User: An isoleucine on a helix of WrbA, a multimeric flavodoxin from Clostridium, sits among three hydrophobic side chains of a designed nanobody.

The target, WrbA: MKILLICDKDKRTIPSEVLKKDLLEFFSYKNFETKVIEAGRNSFKHCIGCFSCWIKTPGKCVLKDSMSEVNKSYINSDIVIYLTPIIFGQYSANIKTIIDRAQPYCLPFFKVINGVIKHPLRYEKNPKEIIVAYGDDVTKEEKSTFQDLIDNHGRNYRDVFYSLKIEDNKKILDDLKKII

The starting binder: QVQLQESGGGLVQAGGSLRLSCAASGGTFSRFVAGWFRQAPGKEREFVAASSSNGSTTYYADSVRGRFTISRDNAKNTVYLEMNSLKPEDTAVYYCAAVRTRSSSDDEDGYKTFWGQGTQVTVSS

A model of the two together, with the target as the first chain:
Amino acid sequence: MKILLICDKDKRTIPSEVLKKDLLEFFSYKNFETKVIEAGRNSFKHCIGCFSCWIKTPGKCVLKDSMSEVNKSYINSDIVIYLTPIIFGQYSANIKTIIDRAQPYCLPFFKVINGVIKHPLRYEKNPKEIIVAYGDDVTKEEKSTFQDLIDNHGRNYRDVFYSLKIEDNKKILDDLKKII
Amino acid sequence: QVQLQESGGGLVQAGGSLRLSCAASGGTFSRFVAGWFRQAPGKEREFVAASSSNGSTTYYADSVRGRFTISRDNAKNTVYLEMNSLKPEDTAVYYCAAVRTRSSSDDEDGYKTFWGQGTQVTVSS
């Protein structure tokens, strides 16, 4: 089992740090191959929208930074977990940068998938994506906005968990153990 | 309701040591996971360390592991951060933080982080 855990380096809470350590301890106990990526403000260049990864260098971004290694880790993983704060109902900028750089996974044509116009994925085998969203002042409206973002951005069956208080973590861990 | 007050900050030379204290009033730390965050000028507030409510489990940021020790004395309603081998990059305002270990689903305080006002730590080269 290969796990990729993508974390926000800058915006952290006590519940999120406790959960992160408990997850890593569980993965270590199960002998899963685990890679952790800490996304900071300057960790990766932003996508420039050139589309070279679709046509000129299929599957490879022209930007020369460590994001190429993140993309390799992503496609070679069985499970990818995004541990992200909720910022005004959205991903943090650090996590959003990684998500935006996912263009090499897409093919350069459109297809209707579940009533939404999308680019098909370049690879037949893709990791299961899990989102663990956290924050220590998240309103009901912000949580609802974030859920809408996830529902429209990803697949209908993407697992999303909310770590908004310390006691949420036990249920999240129990549920993750069932699906990993 | 619960109020947190930090103390023990100051100026220290690189390689030196400092001990921060966080006293709670209006509540008891035995019902909280408590810890420390820090914020350097122009940077986001970052996690430093946390202690489970009975002190049996401790959590550290990688940047401080092996140099900092969090501890607590629930009888004194106080959490400590012992900082050793200090570096100039440890210069920041240090904030005590706490979250409740249990709450009802209707208790807004159950997911709220309580913050102290911060104490300045300055590490000179």

How do they meet?

Expert: That residue is target Ile14, surrounded by the binder's Val33 in CDR1, Phe37 in the framework and Val99 in CDR3. Binder Glu44 forms salt bridges with target Lys11 and Arg41. Numbering runs sequentially along each chain, without an antibody scheme. All structures and changes in binding here are computed rather than measured.

User: Y59V and Y111F replace two binder tyrosines: Tyr59 in CDR2, against target Val18 and Lys21, and Tyr111 in CDR3, against target Leu164 and Lys165. Is this variant predicted to bind more tightly than the start?

Expert: No; predicted binding is far weaker, and no reliable pose emerges. Lost tyrosine contacts may be responsible, but the two substitutions cannot be separated here. The start remains the working design, which changes only when a variant improves on it.

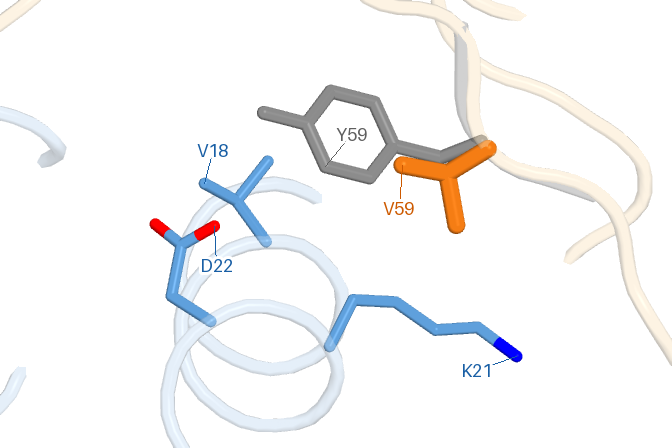
Y59V overlaid on the earlier pose, with the old side chain gray, the new one orange and target Val18, Lys21 and Asp22 blue. Only one of the repeated predictions is pictured each time, with dashes for its possible hydrogen bonds; a bond that most other predictions lack is treated as absent in the text.

User: Thr101 in CDR3 grazes target Ile166 and Glu167. Would T101F make binding worse or better?

Expert: Far worse, by prediction. The binder's placement becomes uncertain, perhaps because a phenyl ring needs more room than threonine leaves.

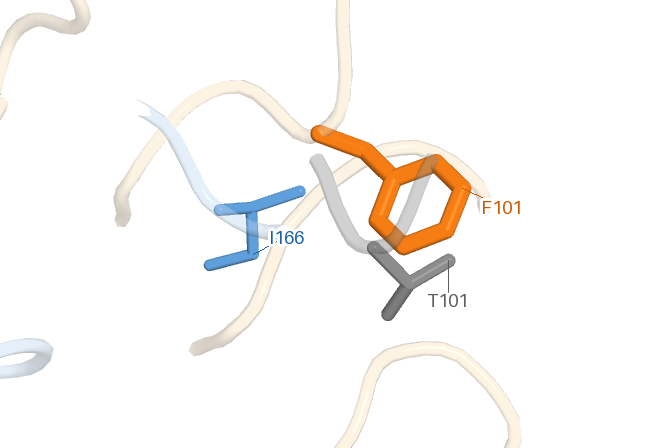
T101F beside target Ile166.

User: Y59I alone replaces the ring lying on target Val18 and Lys21. How does its affinity compare with the working design's?

Expert: It is predicted to fall far short, with no dependable pose. Isoleucine, like valine, is shorter than tyrosine and lacks its ring and hydroxyl, suggesting that hydrophobicity alone is insufficient here.

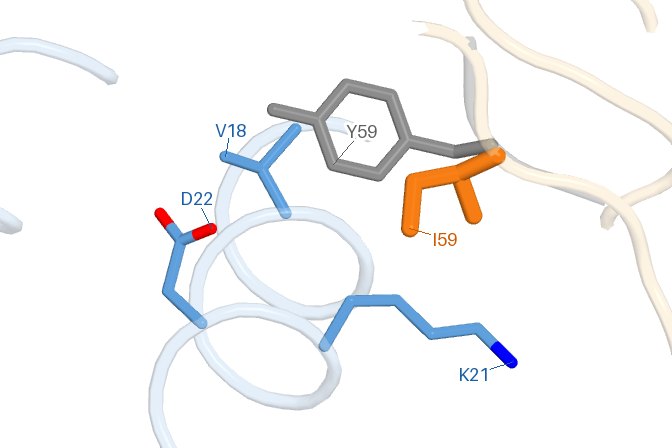
Y59I on the earlier pose, with target Val18, Lys21 and Asp22.

User: Arg100 in CDR3 only brushes target Ile166. Is the R100Y version a better binder?

Expert: No, they are predicted to be on par, so arginine stays. Tyrosine makes the same marginal contact, which may be why the change in chemistry matters little.

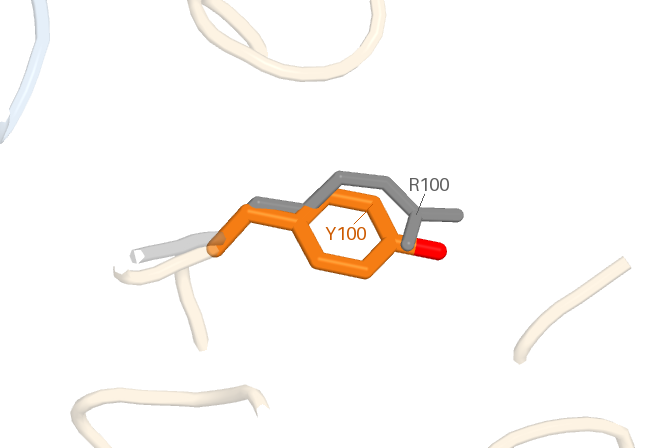
R100Y, with no target residue close enough to draw.

User: Gly35 in CDR1 lightly touches target Ile14, while Ser104 in CDR3 has no lasting contact. What is the verdict on G35L with S104T?

Expert: Unfavourable; computed binding drops sharply, and the pose is unresolved. Leucine might crowd target Ile14, though S104T could also contribute.

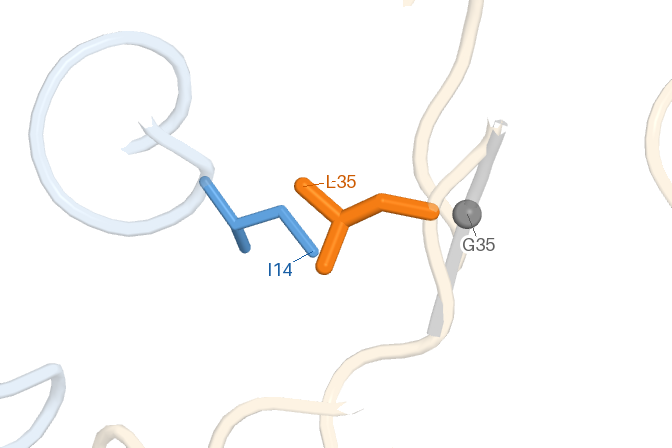
G35L on the earlier pose, with target Ile14.

User: In CDR3, Ala98 grazes target Ile14, and Ser103 hydrogen-bonds to target Glu167 through both backbone and side chain. Does A98F with S103R bind more tightly?

Expert: No; modelled binding is much weaker, with no trustworthy pose. Added bulk near target Ile14 and loss of the serine hydroxyl are both plausible causes.

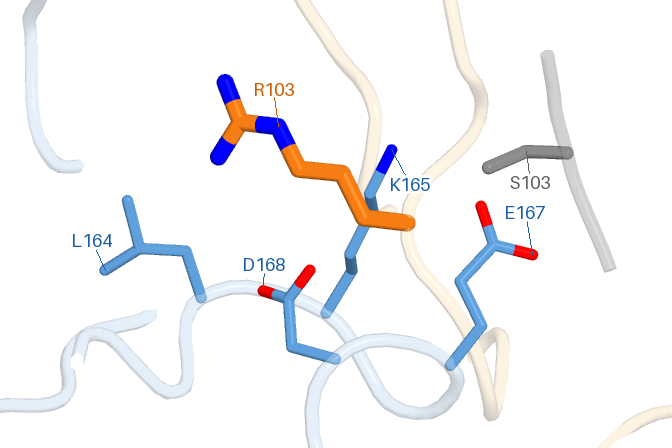
S103R on the earlier pose, with target Leu164, Lys165, Glu167 and Asp168.

User: Ser105 in CDR3 has no steady partner, and binder Tyr111 rests on target Leu164 and Lys165. Would S105E with Y111S be worse or better?

Expert: Better, by prediction, and both enter the working design. Binder Ser111 retains contact with target Lys165 and forms a backbone-to-backbone hydrogen bond with target Asp137, while binder Thr113 gains a backbone hydrogen bond to target Asp136. The smaller residue may let the loop settle closer. Glu105 finds no steady partner, but its contribution cannot be excluded.

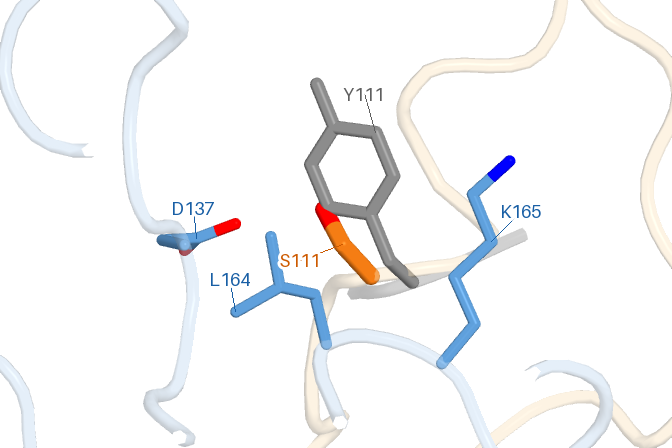
Y111S with target Asp137, Leu164 and Lys165.

User: Binder Val33 nestles against target Ile14 and Ile166. What verdict does V33A get?

Expert: Unfavourable; predicted binding goes down. Alanine scarcely reaches either isoleucine. Binder Tyr60 gains a backbone hydrogen bond and Asp62 a salt bridge, both to target Lys21, but these apparently do not repay the lost hydrophobic packing.

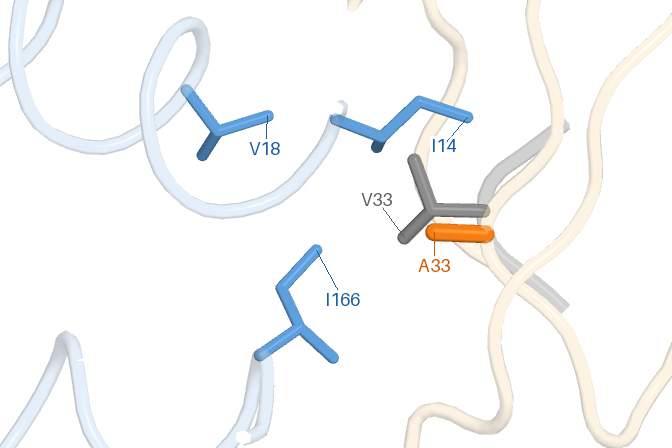
V33A with target Ile14, Val18 and Ile166.

User: Gly110 in CDR3 skims target Leu164 and Lys165, while binder Ser111 engages target Asp137 and Lys165. Does G110R with S111N tighten binding?

Expert: No; it is predicted to be far weaker. Arg110 brings positive charge close to the positive target Lys165, and Asn111 lies against target Leu164 without the backbone bond to Asp137. Repulsion, the lost bond or both could explain it.

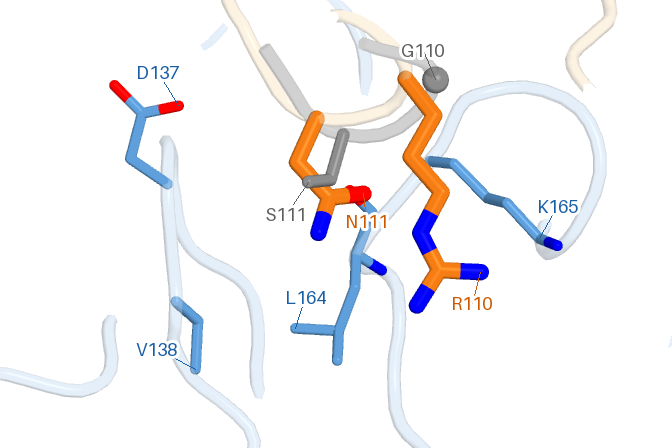
G110R and S111N with target Asp137, Val138, Leu164 and Lys165.

User: A98F with S103Y replaces the binder's alanine near target Ile14 and its serine bonded to target Glu167. Worse or better?

Expert: Much worse in the prediction, with no clear placement. Both variants carrying A98F also put a large residue at 103, so neither position can be blamed alone.

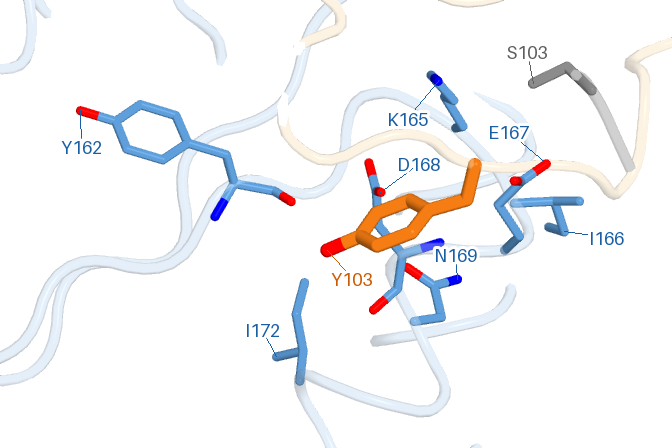
S103Y on the earlier pose, with target residues including Lys165, Ile166 and Glu167.

User: G35Y alone changes the binder glycine that skims target Ile14. How does it compare with the working design?

Expert: Its expected affinity falls far short, and its pose is uncertain. A ring here probably intrudes on the space target Ile14 occupies.

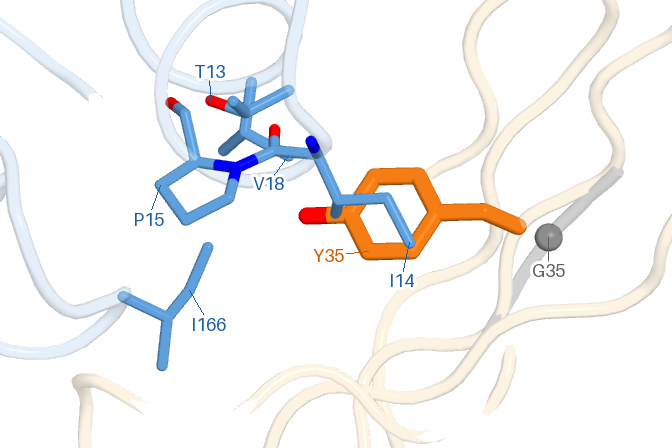
G35Y on the earlier pose, with target Thr13, Ile14, Pro15, Val18 and Ile166.

User: Is G35F, at that same glycine beside target Ile14, a better binder?

Expert: No, it is predicted to be far poorer, again without a reliable pose. Phenylalanine lacks tyrosine's hydroxyl, so bulk is the likelier problem, which also fits the leucine variant.

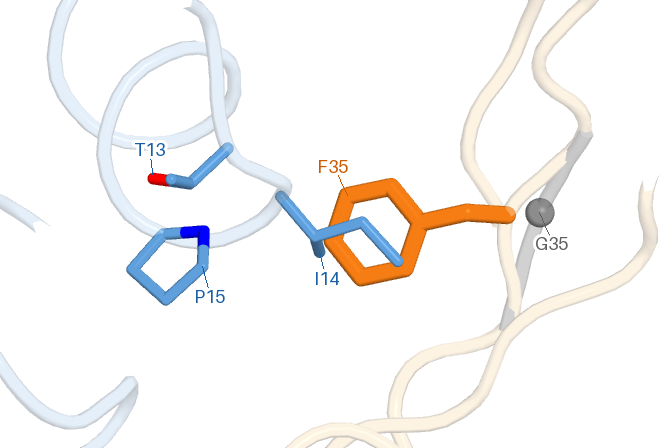
G35F on the earlier pose, with target Thr13, Ile14 and Pro15.

User: Binder Ser103 bonds to target Glu167, and Lys112 in CDR3 leans on target Asp137. What is the verdict on S103Y with K112R?

Expert: Unfavourable; computed binding falls steeply, and the new contacts are unclear. Arginine preserves the charge, making loss of the small serine a reasonable suspect, though it is not isolated.

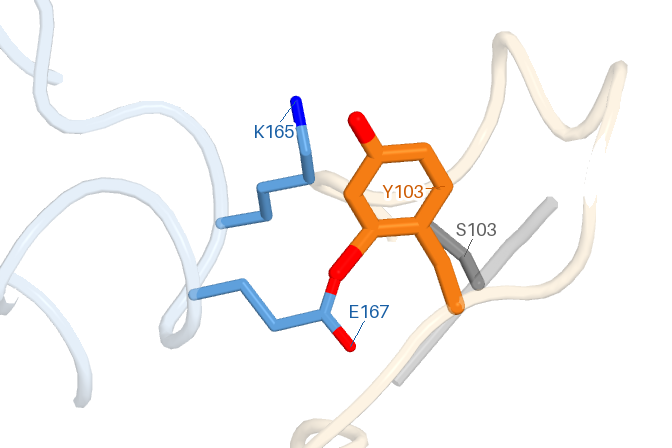
S103Y with target Lys165 and Glu167.

User: R102H changes a CDR3 arginine that grazes target Glu167, and K112Y changes the lysine against target Asp137. Together, do they tighten binding?

Expert: No; predicted binding is far weaker, with no settled pose. Removing positive charge beside two acidic target residues may cost attraction, although the new rings could also fit poorly.

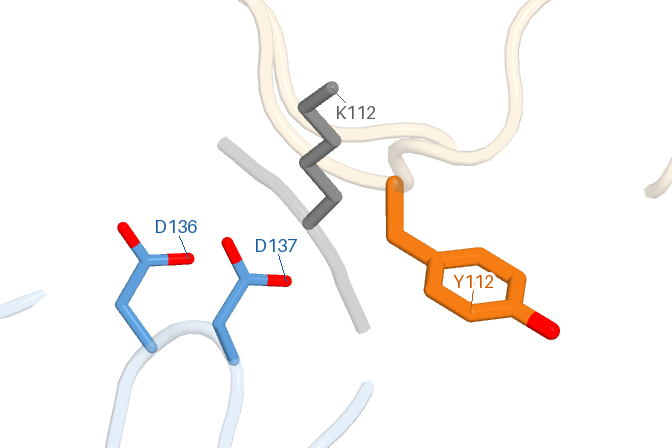
K112Y on the earlier pose, with target Asp136 and Asp137.

User: Thr57 in CDR2 has no consistent target contact. Would T57K make binding worse or better?

Expert: Better, as modelled, and it joins the working design. Lys57 forms a salt bridge with target Asp22, suggesting that its length and charge reach a partner threonine cannot. Elsewhere, binder Asp109 gains contact with target Thr139 and Lys140.

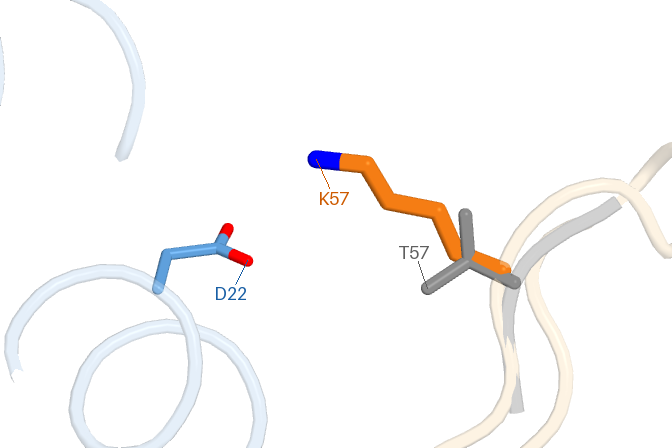
T57K with target Asp22.

User: K57V replaces that lysine paired with target Asp22. How does its affinity compare?

Expert: It is predicted to fall far short of the working design, with no dependable pose. Valine cannot form the salt bridge, but neither could threonine, so the contacts do not fully explain so large a drop.

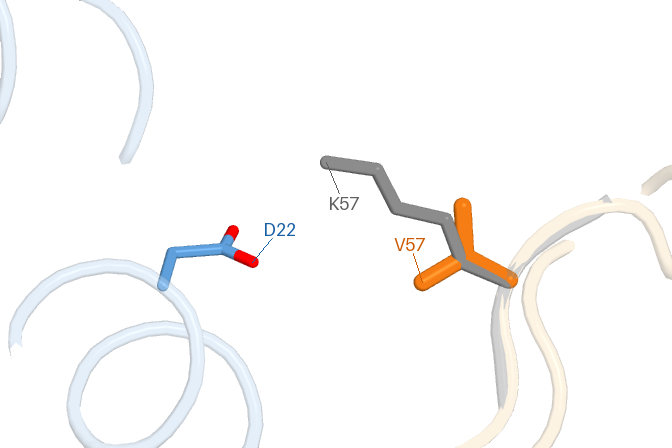
K57V on the earlier pose, with target Asp22.

User: Ser52 in CDR2 has no steady contact. Asp109 in CDR3 touches target Thr139 and Lys140, hydrogen-bonding to the latter's backbone. Is the version with S52V and D109I a better binder?

Expert: Yes, it is predicted to be better, and both are kept. Ile109 lies against target Lys140 and Lys143, whose hydrocarbon stems may suit it, while Val52 has no steady partner. Binder Tyr59 gains packing and a hydrogen bond with target Asp22, and binder Glu108 a backbone hydrogen bond to target Lys165, though binder Phe47 loses contact with target Arg12. Neither substitution can take sole credit.

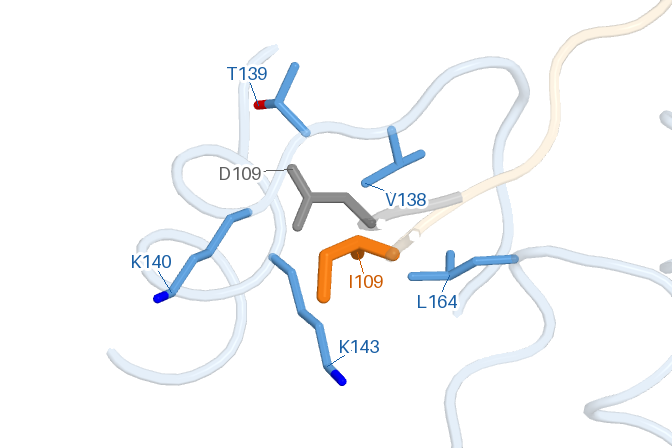
D109I with target Val138, Thr139, Lys140, Lys143 and Leu164.

User: Binder Ser111 now pairs its backbone with those of target Asp137 and Leu164, bonds its hydroxyl to the Leu164 backbone and touches target Lys165. What verdict does S111L get?

Expert: Unfavourable; predicted binding goes down, so serine stays. Leucine keeps the contacts with target Asp137 and Lys165 but loses both bonds to Leu164, probably because it is larger and has no hydroxyl.

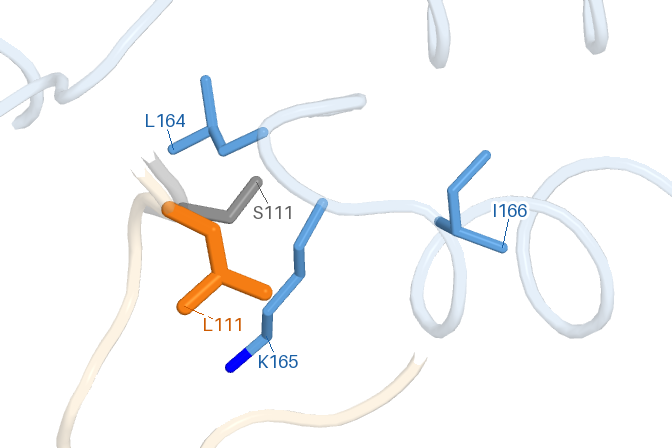
S111L with target Leu164, Lys165 and Ile166.

User: Which design comes out best overall?

Expert: The one carrying S52V, T57K, S105E, D109I and Y111S. It is predicted to bind far better than the start, with a confidently modelled interface.

Its sequence: QVQLQESGGGLVQAGGSLRLSCAASGGTFSRFVAGWFRQAPGKEREFVAASVSNGSKTYYADSVRGRFTISRDNAKNTVYLEMNSLKPEDTAVYYCAAVRTRSSEDDEIGSKTFWGQGTQVTVSS

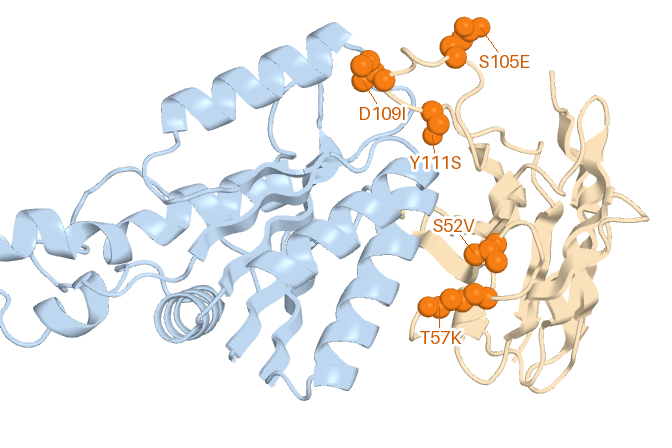
The final complex, with the target pale blue, the binder pale orange and side chains that differ from the start as orange spheres.

User: What does this target want from a binder?

Expert: The predictions favour a close hydrophobic fit around target Ile14, supplied by binder Val33, Phe37 and Val99, with Gly35 apparently leaving room. Nearby, they favour tyrosine at binder position 59, against target Val18, Lys21 and Asp22, and lysine at 57, which pairs with target Asp22 and Glu25 in the final model. Binder Glu44 and Asp62 add salt bridges, though no variant tests them.

Along CDR3, they favour small hydroxyl-bearing residues: Ser111 at target Asp137 and Leu164, and probably Ser103 at target Lys165 and Glu167. Binder Lys112 and Thr113 engage target Asp137 and Asp136. Binder Ile109 seems to suit target Lys140 and Lys143, although its evidence comes paired with S52V.

On the binder, the predictions argue against bulk at 35 or 101, alanine at 33, valine at 57, short branched residues at 59 and leucine at 111. More tentatively, since these come in pairs, they discourage large residues at 98 and 103, removing positive charge at 102 and 112, and adding it beside target Lys165.